# Mutating an antibody Fv against a Coat F domain-containing protein

The target is a Coat F domain-containing protein from Paenibacillaceae.

Target sequence: MNHPKKGMNAMQSTQMQPLSSKELDYISDSISNEEMLIKQYAATAGVTQNQAVRQICEQHIQNHNHHMEILIQLLQQHQQYAPSQPQ

Starting Fv: VH: EVQLLESGGGLVQPGGSLRLSCAASGFIDFPLRMSWVRQAPGKGLEWVSSITTFSGTIYYADSVKGRFTISRDNSKNTLYLQMNSLRAEDTAVYYCARFSILSPYGEPQEDVWGQGTTVTVSS VL: QAVLTQPASLSASPGASASLTCTLRSGINVFENIIYWYQQKPGSPPQYLLRYLAESYKQQGSGVPSRFSGSKDASANAGILLISGLQSEDEADYYCMIEHSNRYVFGGGTKLTVL

Folding the sequences together gives this model.
Amino acid sequence: MNHPKKGMNAMQSTQMQPLSSKELDYISDSISNEEMLIKQYAATAGVTQNQAVRQICEQHIQNHNHHMEILIQLLQQHQQYAPSQPQ
Amino acid sequence: EVQLLESGGGLVQPGGSLRLSCAASGFIDFPLRMSWVRQAPGKGLEWVSSITTFSGTIYYADSVKGRFTISRDNSKNTLYLQMNSLRAEDTAVYYCARFSILSPYGEPQEDVWGQGTTVTVSS
Amino acid sequence: QAVLTQPASLSASPGASASLTCTLRSGINVFENIIYWYQQKPGSPPQYLLRYLAESYKQQGSGVPSRFSGSKDASANAGILLISGLQSEDEADYYCMIEHSNRYVFGGGTKLTVL
């Protein structure tokens, strides 16, 4: 059970590489897309008179929130530096 | 427990400059967006500026754009607001705040406010 | 045209309920927006109460009593802060807030008086 995964665990426990600027943008965009979907399902759930549709929309809200949680955890693991600039 | 503490307020003449600081302590989570909000005497709350942690995206209220610069020093967990070309209408209590625009389900990321620092622009 | 509109004042009796409204401008759908609520007492910074998008996507602030709750009124296009079992310490200014067009926007505030 631990044969090839033991080597993979050791490789994962070595030095983690920082996320590139492009990778941070992709993850940030993905988080924004998850939030947009949550808001769209909330809008449908708020106006529907069909209880089954409301329950399905609420389930999608929970699912997308979970996806967002995972993406945020990935950012937190790599939060050594964030760009800061004047506008 | 997260705490925010503003400093750098004071009395300044029109056209002058001030730099506000917001020291953040007790963070369990790295804040994803930090903001400045102001309140003129006897008036309501007005959002001033925000900065995001990862993309470095900065937004300003129209009333301050071109005069104020928001920045942060992640090594010191400190947010800054450089205020130039100050006007009488900039007189207010300035709050720093952590607004959680990314609110992961099951994560306790509530909004946090500092106690404020007073800026008075008067001749 | 204000993005968020709150009545300037509201009065209610101790032990009763107060329903504070935060009406969004026409063209901004209340059900697509997380409504944030803050309490402010004289001489103090605002304090976070809660935020509400939907029953499955809401958060109560730490130490905020459960008698404070959020909801939405579809016919009014409004967020609602309900305060039940009113106490004298609930007398304060109350602000709603949303994120709109990458900016945060506050309502004008409601002064709640507990008579």

Every structure and binding outcome here is computed rather than measured.

## Round 1

The H:Phe54→Leu + H:Tyr105→His variant is predicted to bind about as well as the starting Fv, which remains the baseline. (H: and L: mark the heavy and light chains, each numbered sequentially; unprefixed residues are the target's.) In CDR-H2, leucine keeps the phenylalanine's packing against Leu75 but trades Leu24 for Ser28 as the pose shifts. In CDR-H3, the tyrosine rests on Asn65, whereas histidine only grazes Glu69. Neither original ring looks essential.

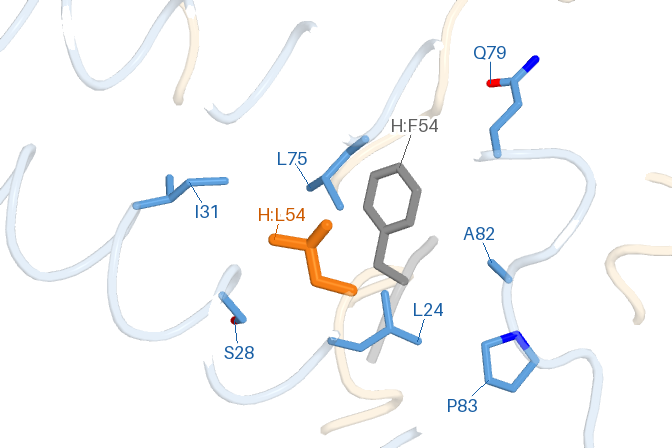
H:Phe54→Leu, with the old side chain gray, the new one orange, and target residues including Leu24, Ser28 and Leu75 blue. In every panel, a dashed line is a polar contact in that particular model; the text counts only contacts that most of the models share.

## Round 2

It would seem that H:Phe54→Gly leaves predicted affinity higher. The ring's packing against Leu24 and Leu75 disappears, and glycine merely brushes Asp25. But the Fv resettles, forming hydrogen bonds from H:Thr53 to Ser28 and from the H:Gly56 backbone to Asp25. Removing bulk probably lets the loop approach the helix, which leucine would not allow. This becomes the baseline.

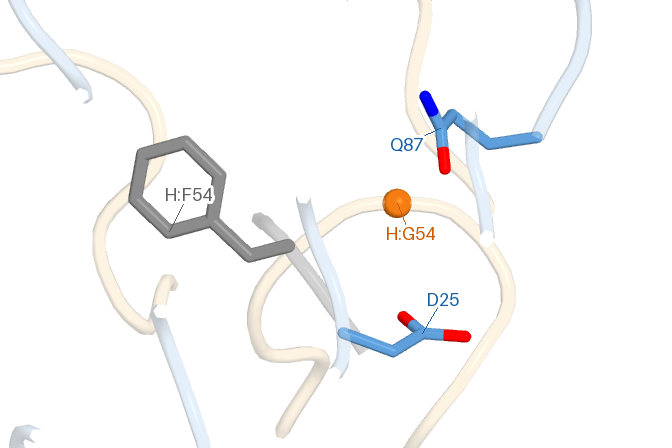
H:Phe54→Gly with Asp25 and Gln87, the old binder superposed on the new pose.

## Round 3

For H:Thr53→Val + H:Gly54→Phe, the prediction is a large loss in affinity. In the baseline, H:Thr53 lies against Leu24 and hydrogen-bonds to Ser28. The variant cannot be placed reliably, so its contacts are unknown. Plausibly, restoring the ring crowds the loop while valine removes the hydroxyl that anchors it.

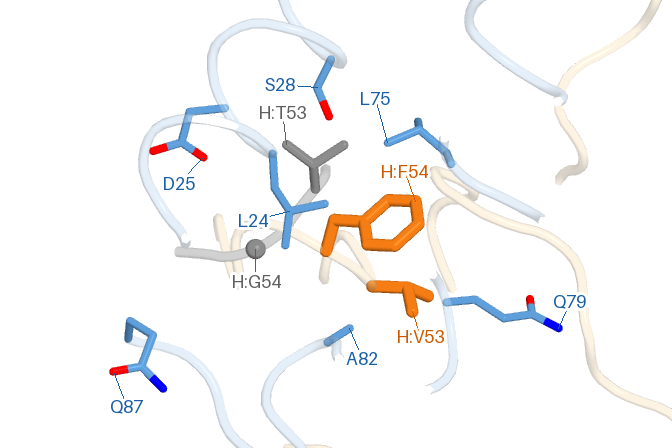
H:Thr53→Val + H:Gly54→Phe with Leu24, Asp25, Ser28 and Leu75.

## Round 4

With H:Pro108→Trp + L:Ala54→Ile, the computed result is a large gain in binding over the baseline. Neither original residue touches the target consistently. Now L:Ile54 in CDR-L2 packs against Ala42, whose small methyl group leaves room for a larger nonpolar partner, and H:Trp108 just reaches Asn65.

Elsewhere, H:Leu102 picks up Met68 and Glu69, and H:Ser55 gains a backbone hydrogen bond to Asp25. These gains apparently outweigh losing the H:Thr53 bond to Ser28 and some packing at Ile31 and Ser84. Both mutations are carried forward, and neither can be credited alone.

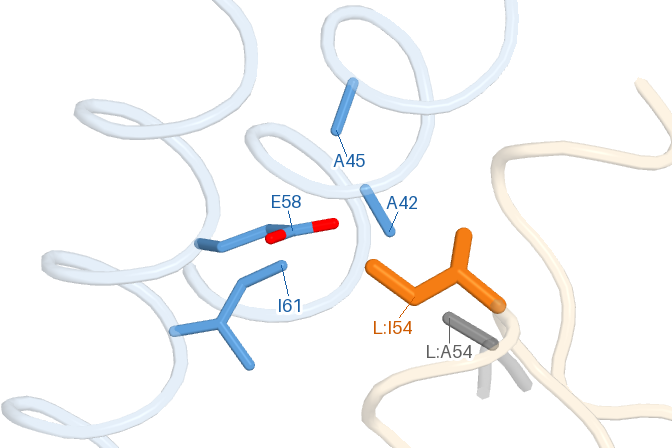
L:Ala54→Ile with Ala42, Ala45, Glu58 and Ile61.

## Round 5

The modelled interaction with the H:Gly54→Asp + L:Phe31→Leu variant suffers badly. Aspartate forms a salt bridge to Lys22, but it also puts a negative charge beside Asp25, where glycine makes only light contact. In CDR-L1, leucine keeps Ala43 and Gly46 but loses the ring's reach to Val47. The pose shifts, and H:Leu102 leaves Met68. Repulsion, crowding and reduced nonpolar cover could all contribute.

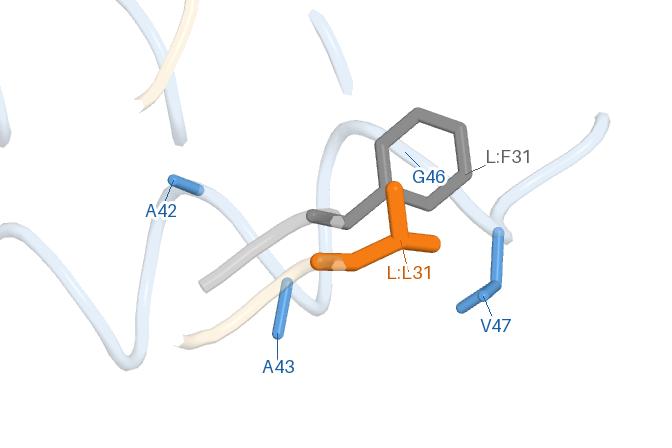
L:Phe31→Leu with Ala42, Ala43, Gly46 and Val47.

## Round 6

Once H:Asp29→Val + L:Tyr57→Asn is made, the Fv is expected to grip more loosely than the baseline does. L:Tyr57 lies across Ile38, Ile61 and Asn65 and hydrogen-bonds to the last, while the shorter asparagine only skims them. Valine gives up the aspartate's faint contacts with Gln76 and Gln79. The Fv moves, taking H:Leu102 off Met68 and Glu69. The missing tyrosine is the likelier cause, though it is not tested alone.

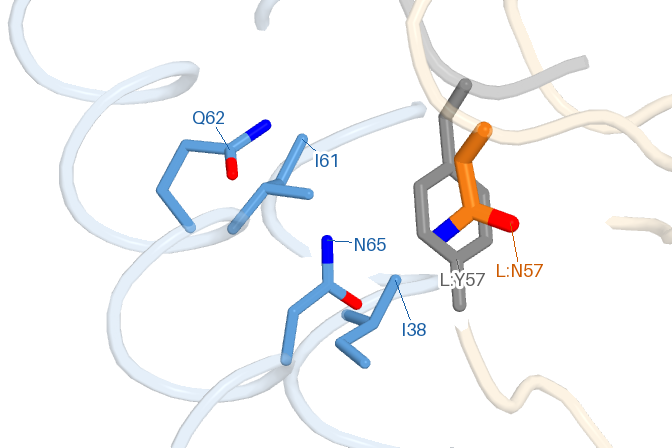
L:Tyr57→Asn with Ile38, Ile61, Gln62 and Asn65.

## Round 7

The H:Phe30→His + H:Ser55→Lys variant is predicted to bind about as well as the baseline, which stays. In CDR-H1, histidine settles against Leu75, replacing the phenylalanine's contacts with Leu24 and Gln79. Lysine loses the serine's side-chain hydrogen bond to Asp25 but retains the backbone one. H:Asp29 gains a bond to Gln76 while L:Ser56 loses one to Glu58, so the exchanges may simply cancel.

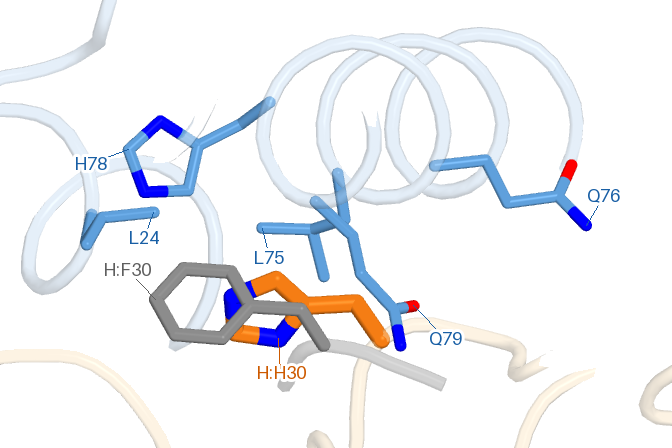
H:Phe30→His with Leu24, Leu75, Gln76 and Gln79.

## Round 8

H:Ser55→Gly appears to leave predicted affinity where it was. Serine sits against Asp25 and bonds to it through both backbone and hydroxyl, whereas glycine hardly meets it. Those bonds may be worth little because water competes for the same groups. The baseline keeps serine.

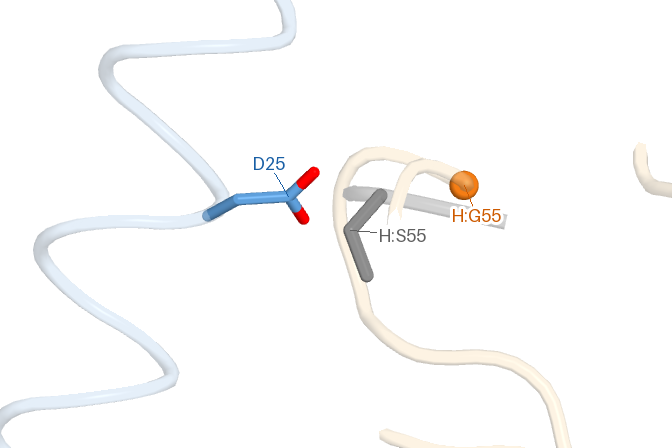
H:Ser55→Gly with Asp25.

## Round 9

For H:Pro104→Leu, the calculation gives essentially no change in affinity. Proline nestles against Ile72, Gln73 and Gln76, with a backbone hydrogen bond to Gln73. Leucine instead lies against Asn65, further along the helix, and the H:Ser55 backbone bond to Asp25 goes. This part of CDR-H3 seems to have comparable alternative placements. Proline stays.

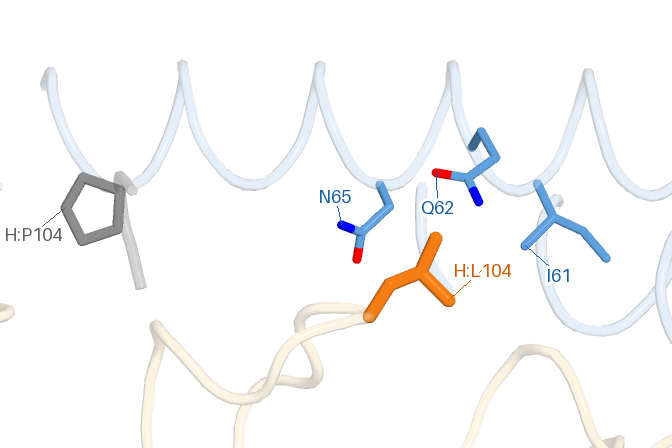
H:Pro104→Leu with Ile61, Gln62 and Asn65, the old binder superposed on the new pose.

## Round 10

With L:Glu32→Asp, the computed result is a loss of binding relative to the baseline. Glutamate packs against Ala43, but aspartate, a methylene shorter, only brushes Ala43 and Lys39. The charge is unchanged, which points to reach as the difference. Farther away, H:Leu102 loses Ile72 and H:Ser55 loses its backbone bond to Asp25.

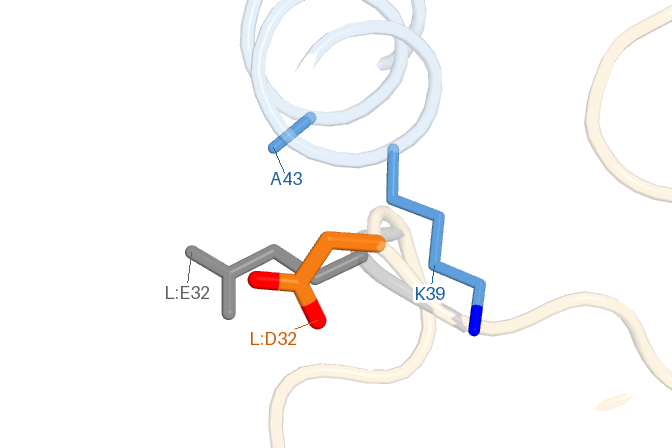
L:Glu32→Asp with Lys39 and Ala43.

## Round 11

The modelled interaction with the H:Ser55→Tyr variant is essentially unaffected. Tyrosine exchanges the serine's bonds to Asp25 for packing against Ser21, and H:Phe30 loses its backbone bond to Gln79. Position H:55 appears to tolerate very different side chains, and the baseline stands.

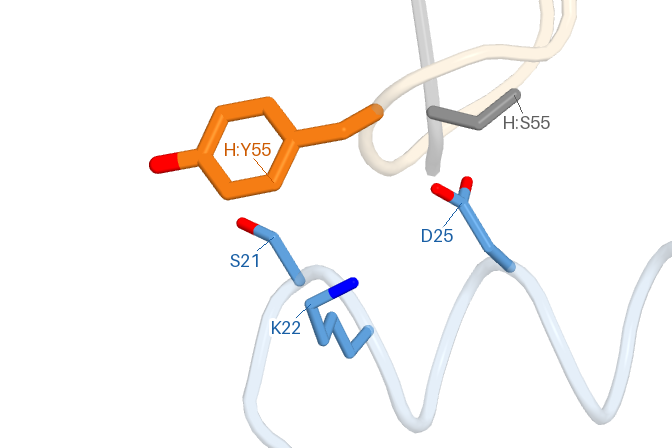
H:Ser55→Tyr with Ser21, Lys22 and Asp25.

## Round 12

Once H:Ile28→Thr + H:Thr53→Ile is made, the Fv is expected to grip more tightly than the baseline does. H:Thr53 has no persistent contact by this stage, whereas isoleucine reaches Leu24 and Leu75, the hydrophobic patch originally covered by H:Phe54. Position H:28 stays peripheral, still grazing Gln76 but no longer Gln79. Framework H:Ser75 regains Ser84, and the H:Ser55 backbone bond to Asp25 is lost.

Covering the leucines while keeping glycine at H:54 is a plausible explanation, although the mutations are not separated. Both enter the baseline.

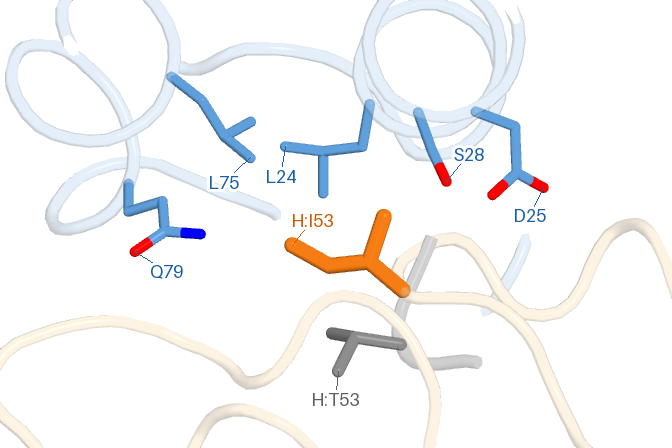
H:Thr53→Ile with Leu24, Asp25, Ser28 and Leu75.

## Round 13

The H:Thr52→Ser + H:Gly106→Ala variant is predicted to bind worse. Serine preserves the threonine's hydrogen bond to Asp25, while alanine loses the glycine's light touch on Glu69. The larger change is nearby in CDR-H3: H:Leu102 moves from Glu69 and Ile72 to Glu35 and Ile38, and H:Pro104 also leaves Ile72. Glycine may permit a loop conformation that alanine disfavors, though the serine could contribute.

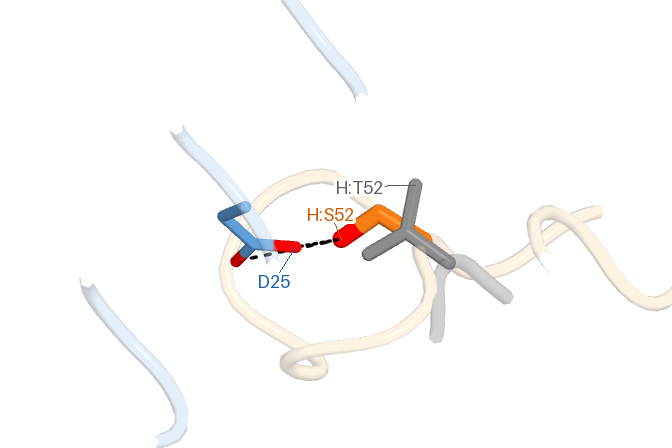
H:Thr52→Ser with Asp25.

## Round 14

It would seem that H:Tyr105→Arg + L:Glu32→Thr leaves predicted affinity lower. Arginine packs against Ile72, whereas the baseline tyrosine has no stable contact, and threonine keeps the glutamate's contact with Ala43. Those local contacts do not explain the loss. However, H:Leu102 abandons Met68, Glu69 and Ile72 for Glu35, probably a poorer partner for leucine.

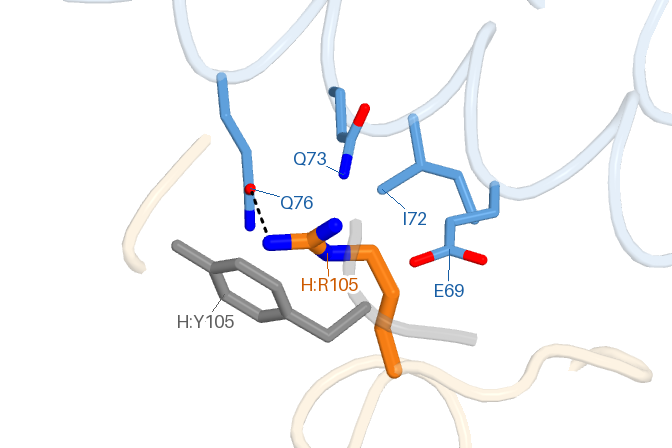
H:Tyr105→Arg with Glu69, Ile72, Gln73 and Gln76, the old binder superposed on the new pose.

## Round 15

For L:Ser56→Asn, the prediction is a loss in affinity. Both side chains only graze Glu58, so the site itself offers no explanation. The pose shifts, however, and H:Leu102 again trades Met68, Glu69 and Ile72 for Glu35. H:Ile101 takes up Ile72, apparently without making good the loss.

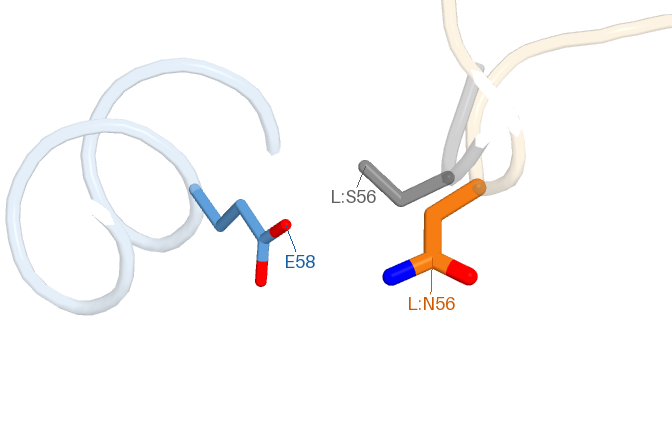
L:Ser56→Asn with Glu58.

## Round 16

With L:Ser56→Lys, computed binding falls below the baseline's. Lysine turns the serine's marginal contact with Glu58 into a salt bridge. Yet the Fv shifts, separating H:Leu32 from Leu75, H:Ser75 from Ser84 and H:Leu102 from Met68. Taken with the asparagine result, this suggests that a larger residue here disturbs the overall fit more than an ion pair can repay.

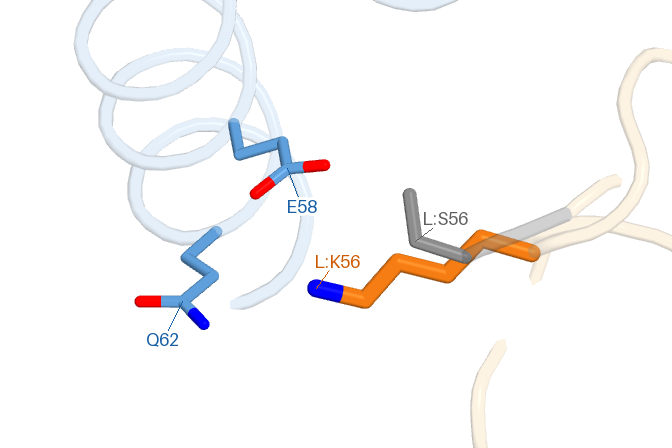
L:Ser56→Lys with Glu58 and Gln62.

## Round 17

The modelled interaction with the L:Phe31→Tyr variant is about as strong as before. Tyrosine covers Ala43, Gly46 and Val47 just as phenylalanine does, though H:Ser75 slips off Ser84. The aromatic ring seems to do the work, with little added by the hydroxyl. Phenylalanine stays.

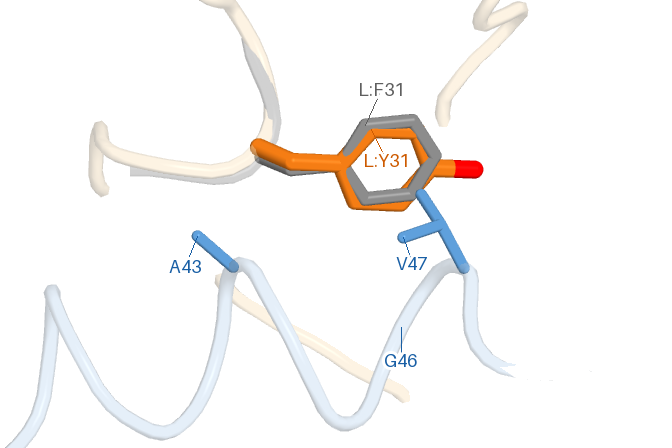
L:Phe31→Tyr with Ala43, Gly46 and Val47.

## Round 18

Once H:Ser55→Gly is made in the current baseline, the Fv is expected to grip about as tightly as before. Serine now only brushes Asp25, and glycine does likewise, so there is seemingly little to lose. The mutation is not kept.

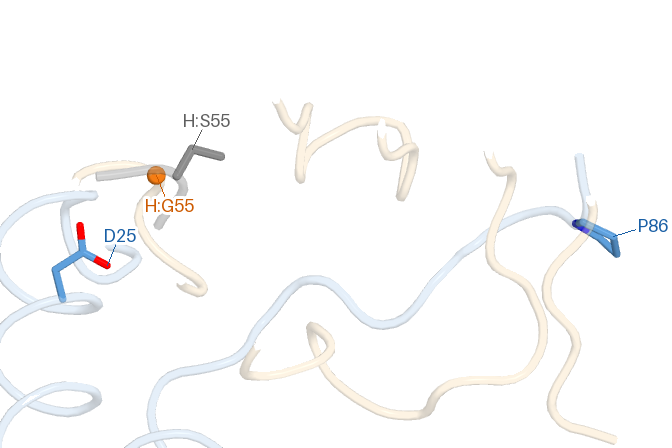
H:Ser55→Gly with Asp25 and Pro86.

## What this target wants from a binder

The best design is that of round 12, predicted to bind far better than the start. It carries H:Ile28→Thr + H:Thr53→Ile + H:Phe54→Gly + H:Pro108→Trp + L:Ala54→Ile, and its interface is modelled with moderate confidence.

Final Fv: VH: EVQLLESGGGLVQPGGSLRLSCAASGFTDFPLRMSWVRQAPGKGLEWVSSITIGSGTIYYADSVKGRFTISRDNSKNTLYLQMNSLRAEDTAVYYCARFSILSPYGEWQEDVWGQGTTVTVSS VL: QAVLTQPASLSASPGASASLTCTLRSGINVFENIIYWYQQKPGSPPQYLLRYLIESYKQQGSGVPSRFSGSKDASANAGILLISGLQSEDEADYYCMIEHSNRYVFGGGTKLTVL

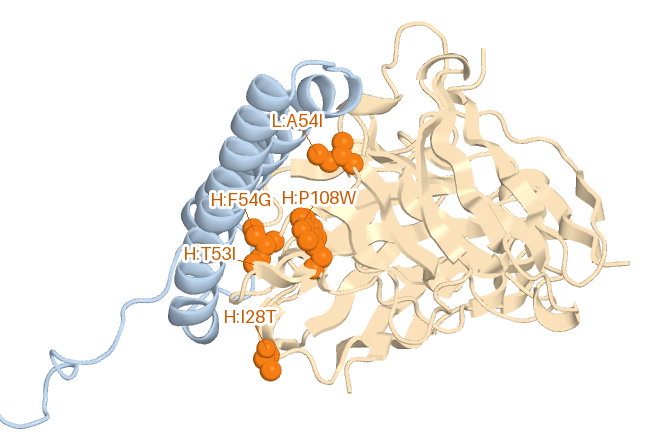
The whole final complex, with the target pale blue, the binder pale orange and side chains that differ from the start as orange spheres.

The predictions favor nonpolar cover along the target's helices. In CDR-H2, that means isoleucine at H:53 against Leu24 and Leu75, beside a glycine at H:54 that seems to let the backbone hydrogen-bond to Asp25. Nearby, H:Leu32 covers Ile31 and Leu75, and H:Phe30 meets Gln79. In CDR-H3, H:Leu102 is best seated on Met68, Glu69 and Ile72: every losing variant with an interpretable pose gives up part of that contact.

On the light chain, the predictions favor an aromatic at L:31 over Ala43, Gly46 and Val47, glutamate at L:32 against Ala43, a small serine at L:56, and tyrosine at L:57 across Ile38, Ile61 and Asn65. Isoleucine at L:54, against Ala42, is favored together with H:Trp108. Several of these preferences rest on paired mutations and remain inferences.

Position H:55 is permissive, and H:104 accepts leucine as well as proline. The models argue against bulk or negative charge at H:54, larger residues at L:56, and shorter ones at L:32 and probably L:31 and L:57. Above all, they disfavor gaining a salt bridge at the cost of established hydrophobic packing.